A leucine in a loop, flanked by helices and a strand, was the landmark of this site on the ethyl tert-butyl ether degradation protein EthD from Pseudomonadota. The binder was a nanobody, and residues were numbered sequentially along each chain, not by an antibody scheme. All structures and binding outcomes here were computed predictions, and none was measured experimentally.

Target sequence: MFKIMIFARRKAGLSREELMSIYEEEHIALTNDLVAQEKLPPMVDYRRNYIDHDSAMNVGAIDFDVVTEVWFEDQAGFEANRRGLSDPQVAQLVGEDMAKFLDLTDIRYVVVDERRGGGEAP

Starting nanobody: QLQLVESGGGLVQAGGSMRLSCAASGTIGGMLVGWHRQAPGKQRELVAKIIFDSTAYDDSVKGRFTISRDNTKNTVYLQMNSLKVEDTAVYYCAAKVSLISNKDYWGQGTQVTVSS

The two are predicted to dock like this:
């Protein structure tokens, strides 16, 4: 299993509800369509975690609104996804859609080593 | 493979204006493009960046510099107004071909010199 995490801030002026609505309804539909067209490889899992800022405790300000988690079978699956997203037409479509709800100038991507309850890798 | 070519640098008096251009060898559609600068003896720093209609600026240039793009010319511009001697640096254009890219492409740089 190969996992990435994506940290993003909502587009200036959007409410949390507007962020969630656009991401869940429009962006997920676009992503599914691109997978169906074989322009992107399938993901093993794809989760959006919308930050509840009122729940933050004993920390400074949290400067992102959503953490997106994506799983691939292996590193080759991740590389295929990265190649698909680097195609100019796909990059245009995905980026234009993301610009409706995210601040694209402040997106952070990381590869992570995930561990589950007993310390096992997924 | 992606090539970036900066132009428009030179000598300008303090208070003056200058426009830099960054011409890309391919479509700049979903690219994240930025201008960076490096003054003598200092670290290279981000000045401004653009993707689609979204822009961000370093605080030292807000209100004076404007980044823009022309997709038909595959070119990103940096309009620099109210120039100060402190703006003297080599200015570099840099791009990521997509938001998930881990590789940056850099131009060769263009010198901007602001004289008092």
């Amino acid at each position: 299993m190969f996992k990435i995490m994506i940290f993003a801030r909502r587009k200036a002026g959007l409410s949390r509800e507007e962020l969630m609505s656009i991401y869940e309804e429009e962006h997920i539909a676009l992503t599914n369509d691109l997978v169906a067209q074989e322009k992107l490889p399938p993901m093993v899992d794809y989760r959006r975690n919308y930050i509840d800022h009122d729940s933050a405790m004993n920390v400074g300000a949290i400067d992102f609104d959503v953490v997106t988690e994506v799983w691939f079978e292996d590193q080759a699956g991740f590389e295929a996804n990265r190649r698909g997203l680097s195609d100019p037409q796909v990059a245009q479509l995905v980026g234009e859609d993301m610009a409706k709800f995210l601040d694209l100038t402040d997106i952070r991507y990381v590869v992570v080593d995930e561990r589950r309850g007993g310390g096992e890798a997924p | 493979q992606l090539q970036l070519v900066e132009s428009g640098g030179g000598l300008v008096q303090a208070g003056g204006s200058m426009r830099l251009s960054c011409a890309a060898s391919g479509t700049i559609g979903g690219m994240l493009v930025g201008w960076h600068r490096q003054a003598p003896g200092k670290q290279r720093e981000l000045v401004a960046k653009i993707i689609f209609d979204s822009t961000a600026y370093d605080d030292s240039v807000k209100g004076r510099f404007t980044i823009s793009r022309d997709n038909t010319k595959n070119t990103v511009y940096l309009q620099m107004n109210s120039l100060k001697v402190e703006d003297t640096a080599v200015y570099y254009c840099a791009a990521k071909v997509s938001l998930i890219s881990n590789k940056d492409y850099w131009g060769q740089g263009t010198q901007v010199t602001v004289s008092s």

That leucine, target L104, lay against binder I51 and F52 in CDR2 and L99 in CDR3. Binder K49 and A56 met target T105, while CDR3 also reached target R82, L85, S86, M98 and Y109. Each mutant was made from, and compared with, the best design so far, called the parent.

F52Y, in CDR2, was predicted to bind worse than the starting nanobody. Phenylalanine had rested against target Q92, G95, E96 and L104. Tyrosine added A99 and a hydrogen bond to the E96 backbone but left Q92, and binder S98 lost its hydrogen bond to target S86. Accommodating the hydroxyl may have shifted the binder.

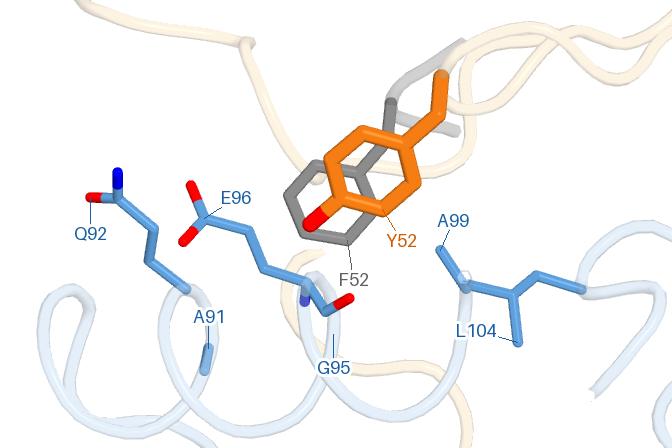
F52Y near target Q92, G95, E96 and L104, with the old side chain gray, the new one orange and target residues blue. Dashes in these pictures mark polar contacts in a single prediction; a bond that most other predictions lack is treated as absent in the text.

I100V, in CDR3, outperformed the parent in silico and was carried forward. Valine kept isoleucine's contacts with target R82, L85 and Y109, and binder S98 now packed against target S86. Being one carbon smaller, it perhaps let the loop settle closer.

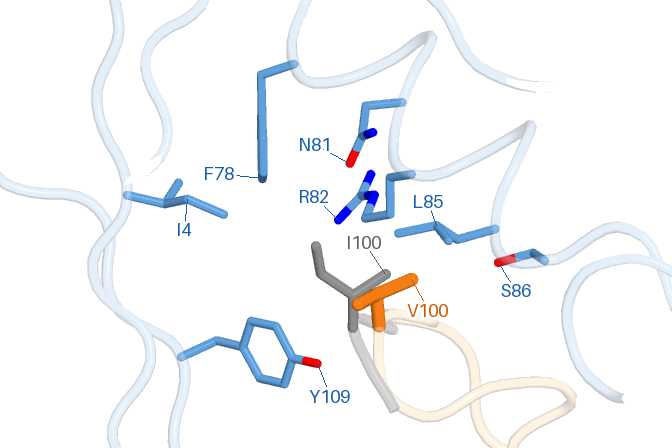
I100V among target R82, L85, S86 and Y109.

The same trimming in CDR2, I51V, lowered computed binding. Valine still touched target L104 and added T105, so the contacts did not explain the decline.

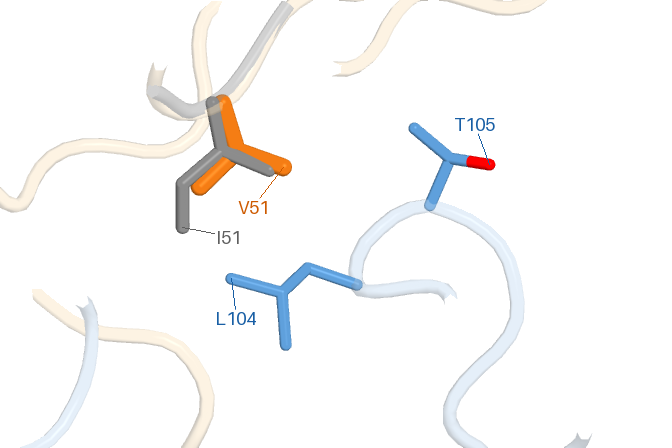
I51V beside target L104 and T105.

S54I underperformed the parent in silico. The CDR2 serine had only grazed target L104 and T105, whereas isoleucine lay against A99 and L104. Elsewhere, binder N102 stopped packing against target R82. Added hydrophobic contact was apparently not enough to suit this spot.

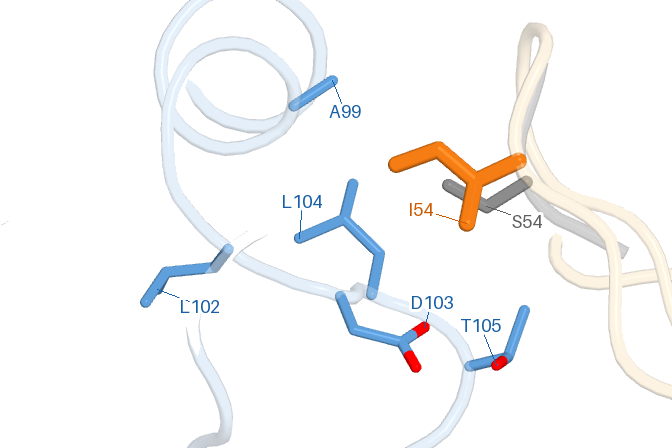
S54I near target A99, L102, L104 and T105.

With S98T, computed binding went down. Threonine stayed against target S86 but lacked serine's hydrogen bond to it, and binder N102 lost its packing with target R82. The extra methyl group may have turned the hydroxyl away from its partner.

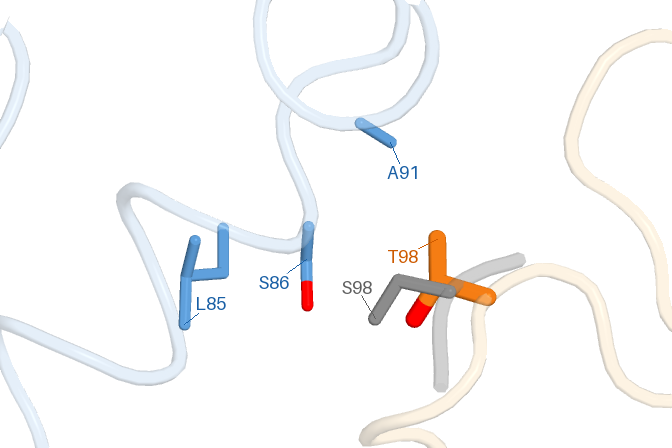
S98T beside target L85, S86 and A91.

V97E left predicted binding about the same, and the parent was retained. The CDR3 valine had only brushed target S86 and A91, and glutamate found no stable partner. Binder L32 gained contact with target T105 and the V100 backbone hydrogen-bonded to target R82, possibly offsetting the lost packing of N102 against that arginine.

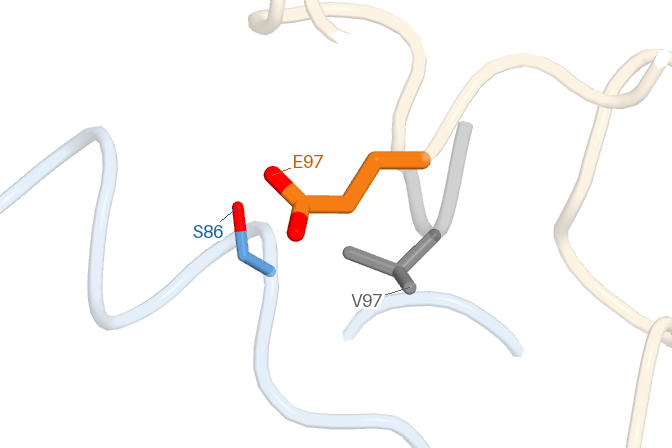
V97E near target S86.

S101Y was predicted to bind worse. Serine had scarcely met target S86, while tyrosine lay against R82. Binder G30 gained a backbone hydrogen bond to target Q92, and binder L99 reached target M98 and Y109. However, S98 lost both its hydrogen bond and its packing with target S86, suggesting that the large ring displaced CDR3.

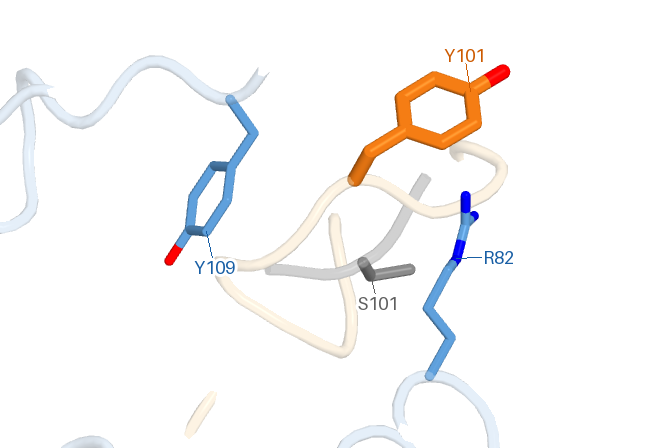
S101Y near target R82 and Y109, with the old binder laid onto the new pose.

T55H made no appreciable difference in silico and was not kept. Both side chains merely skimmed target T105, as expected at the rim of an interface. A new hydrogen bond from the binder's V100 backbone to target R82 brought no evident benefit.

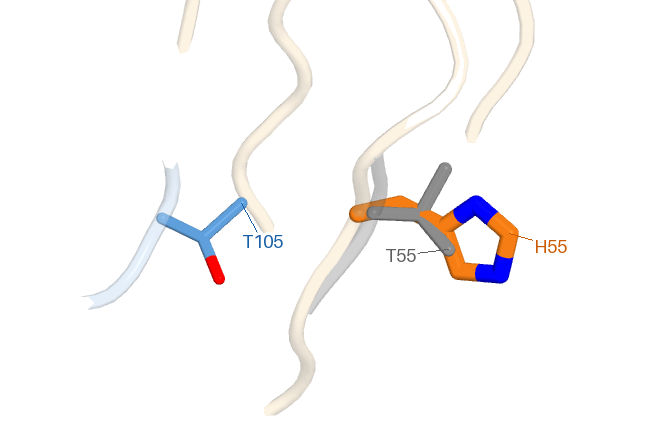
T55H beside target T105.

Computed binding fell with V97S. Like glutamate, serine made no lasting target contact and cost binder N102 its packing against target R82, so those changes alone did not account for the fall. This mutant also lost the packing of binder S98 against target S86, which may have been the difference.

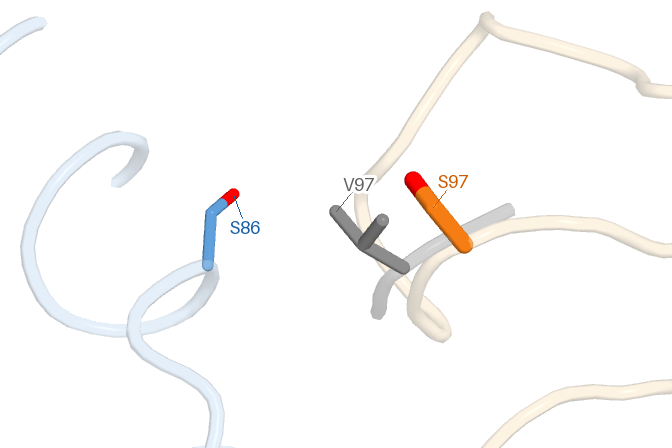
V97S near target S86.

S98K underperformed the parent in silico by a wide margin. Lysine left target S86 for I107, packing there and hydrogen-bonding to its backbone. Binder A56, L99 and V100 lost their contacts with target T105, L104 and Y109, respectively. The long, charged side chain probably could not fit where serine had, and the interface rearranged.

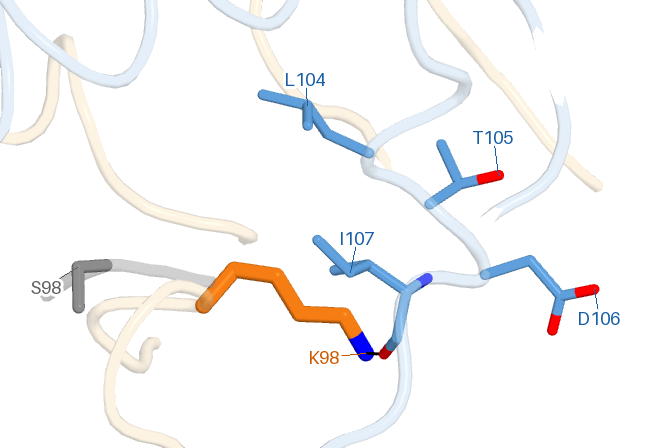
S98K near target L104, T105 and I107, with the old binder superimposed on the new pose.

S54Q was predicted to bind far better, making I100V+S54Q the parent. Where serine had hardly reached the target, glutamine packed against L104 and hydrogen-bonded to the backbones of A99, L102 and L104. Its amide can both donate and accept hydrogen bonds, which suits the exposed main chain where a helix gives way to a loop. Since isoleucine had offered packing here without benefit, these polar contacts were the likely source of the gain.

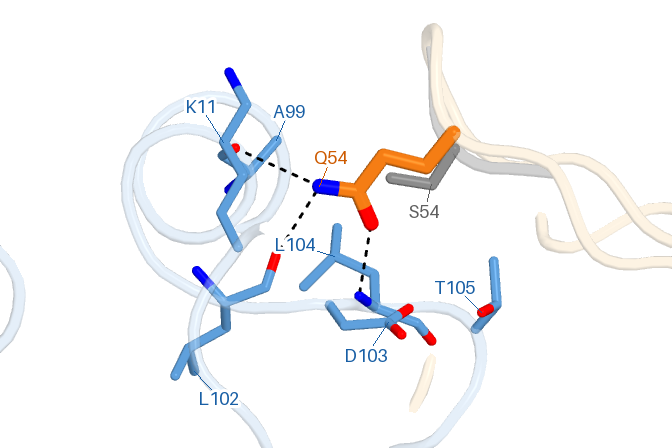
S54Q among target A99, L102, D103 and L104.

S101K sent computed binding sharply down. Lysine exchanged serine's glancing contact with target S86 for an equally faint one with Y109. Although binder Q54 gained target D103, S98 lost its hydrogen bond to target S86 and N102 its packing against target R82. As with tyrosine, a larger residue seemed to unsettle CDR3, and repulsion from R82 may have added to the cost.

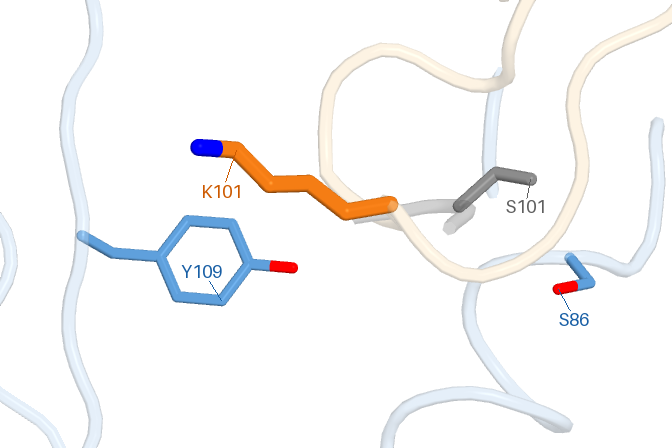
S101K near target S86 and Y109.

V97E, now made on the I100V+S54Q parent, again performed about equally in silico and was not adopted. Glutamate held no steady contact in place of valine's faint ones, and binder N102 no longer packed against target R82. In possible compensation, binder L99 met target I107, and the backbones of binder G30 and V100 hydrogen-bonded to target Q92 and R82, respectively.

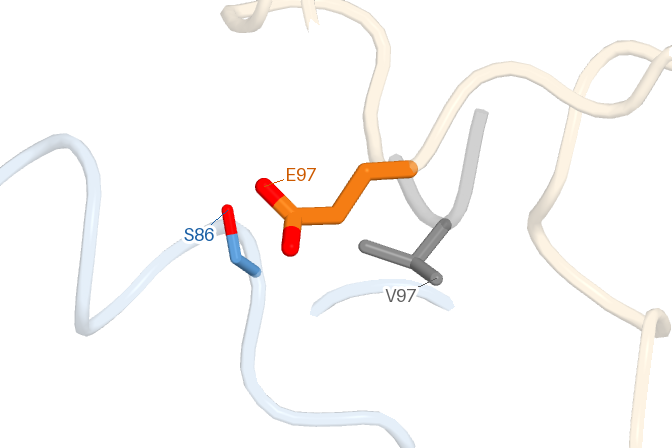
V97E shown with target S86.

K49L underperformed in silico. Lysine had lain along target T105 and hydrogen-bonded to its backbone, whereas leucine, shorter and without a side-chain donor, hardly reached it. A new backbone hydrogen bond from binder G30 to target Q92, and contact between binder L99 and target M98, apparently did not cover the loss.

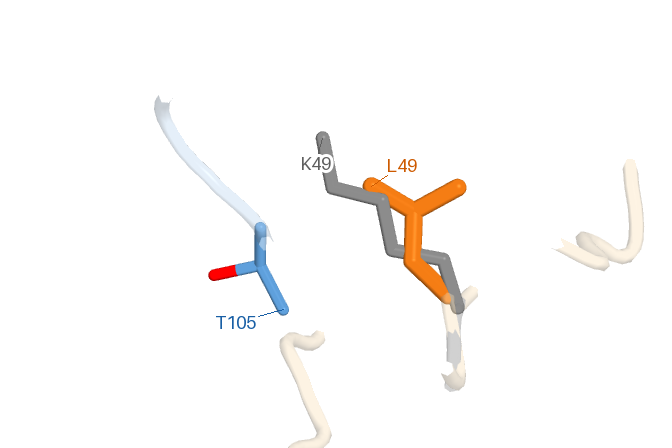
K49L beside target T105.

In CDR1, G29H reduced computed binding. Glycine had only grazed target Q92, while histidine packed against it and hydrogen-bonded to E96. Binder F52 lost its own contact with Q92, so the new ring may have competed with a more useful one.

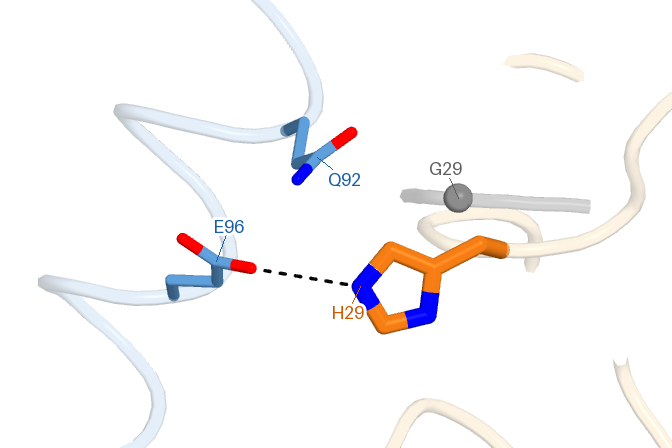
G29H near target Q92 and E96.

The F52N mutant was predicted to bind worse. Asparagine hydrogen-bonded to the backbone of target G95 but gave up the ring's packing against Q92, G95, E96 and L104. A glycine leaves an open patch on a helix, which a flat, nonpolar ring probably covered better than a small amide could.

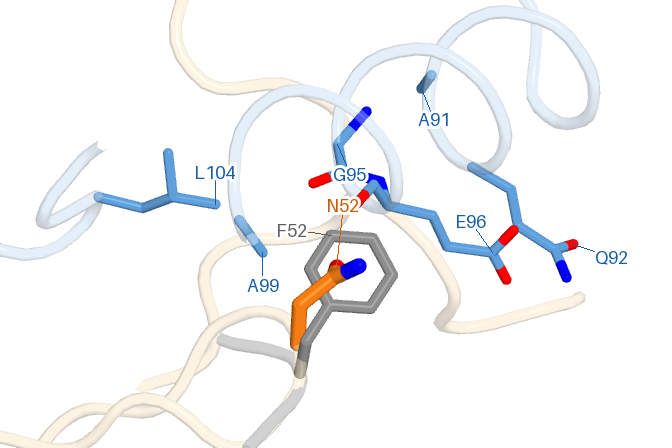
F52N among target Q92, G95, E96 and L104.

The best design overall was I100V+S54Q. It was predicted to bind far better than the starting nanobody, and its interface was modelled with confidence.

Final nanobody: QLQLVESGGGLVQAGGSMRLSCAASGTIGGMLVGWHRQAPGKQRELVAKIIFDQTAYDDSVKGRFTISRDNTKNTVYLQMNSLKVEDTAVYYCAAKVSLVSNKDYWGQGTQVTVSS

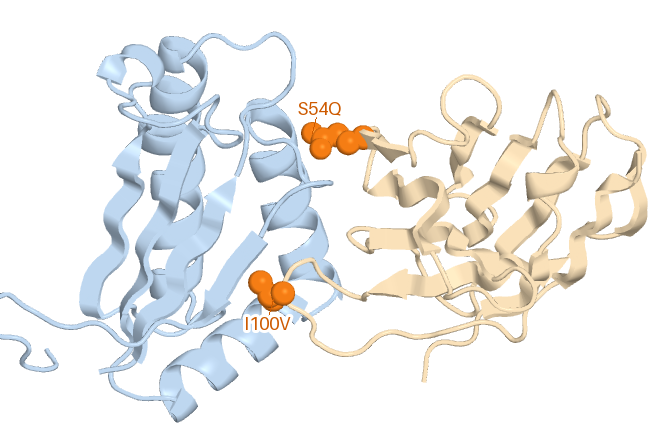
The final complex, with the target pale blue, the binder pale orange and the I100V+S54Q side chains as orange spheres.

For this target, the predictions favored a binder that surrounded target L104 with hydrophobic side chains, at binder I51, F52 and L99, and hydrogen-bonded to the nearby backbone through long polar ones. Glutamine at 54 served target A99, L102 and L104, and lysine at 49 served T105. In CDR3 they favored compact residues: valine at 100 against target R82, L85 and Y109, serine at 98 to pair with target S86, and serine at 101.

The predictions disfavored larger residues at binder positions 29, 98 and 101, especially lysine at the latter two, as well as aliphatic replacements at 49 and 54, a shorter side chain at 51 and added polarity at 52. Position 55 tolerated histidine, and 97 tolerated glutamate but not serine. A new hydrogen bond gave no predicted advantage when it came at the expense of the contacts made by binder F52 or S98.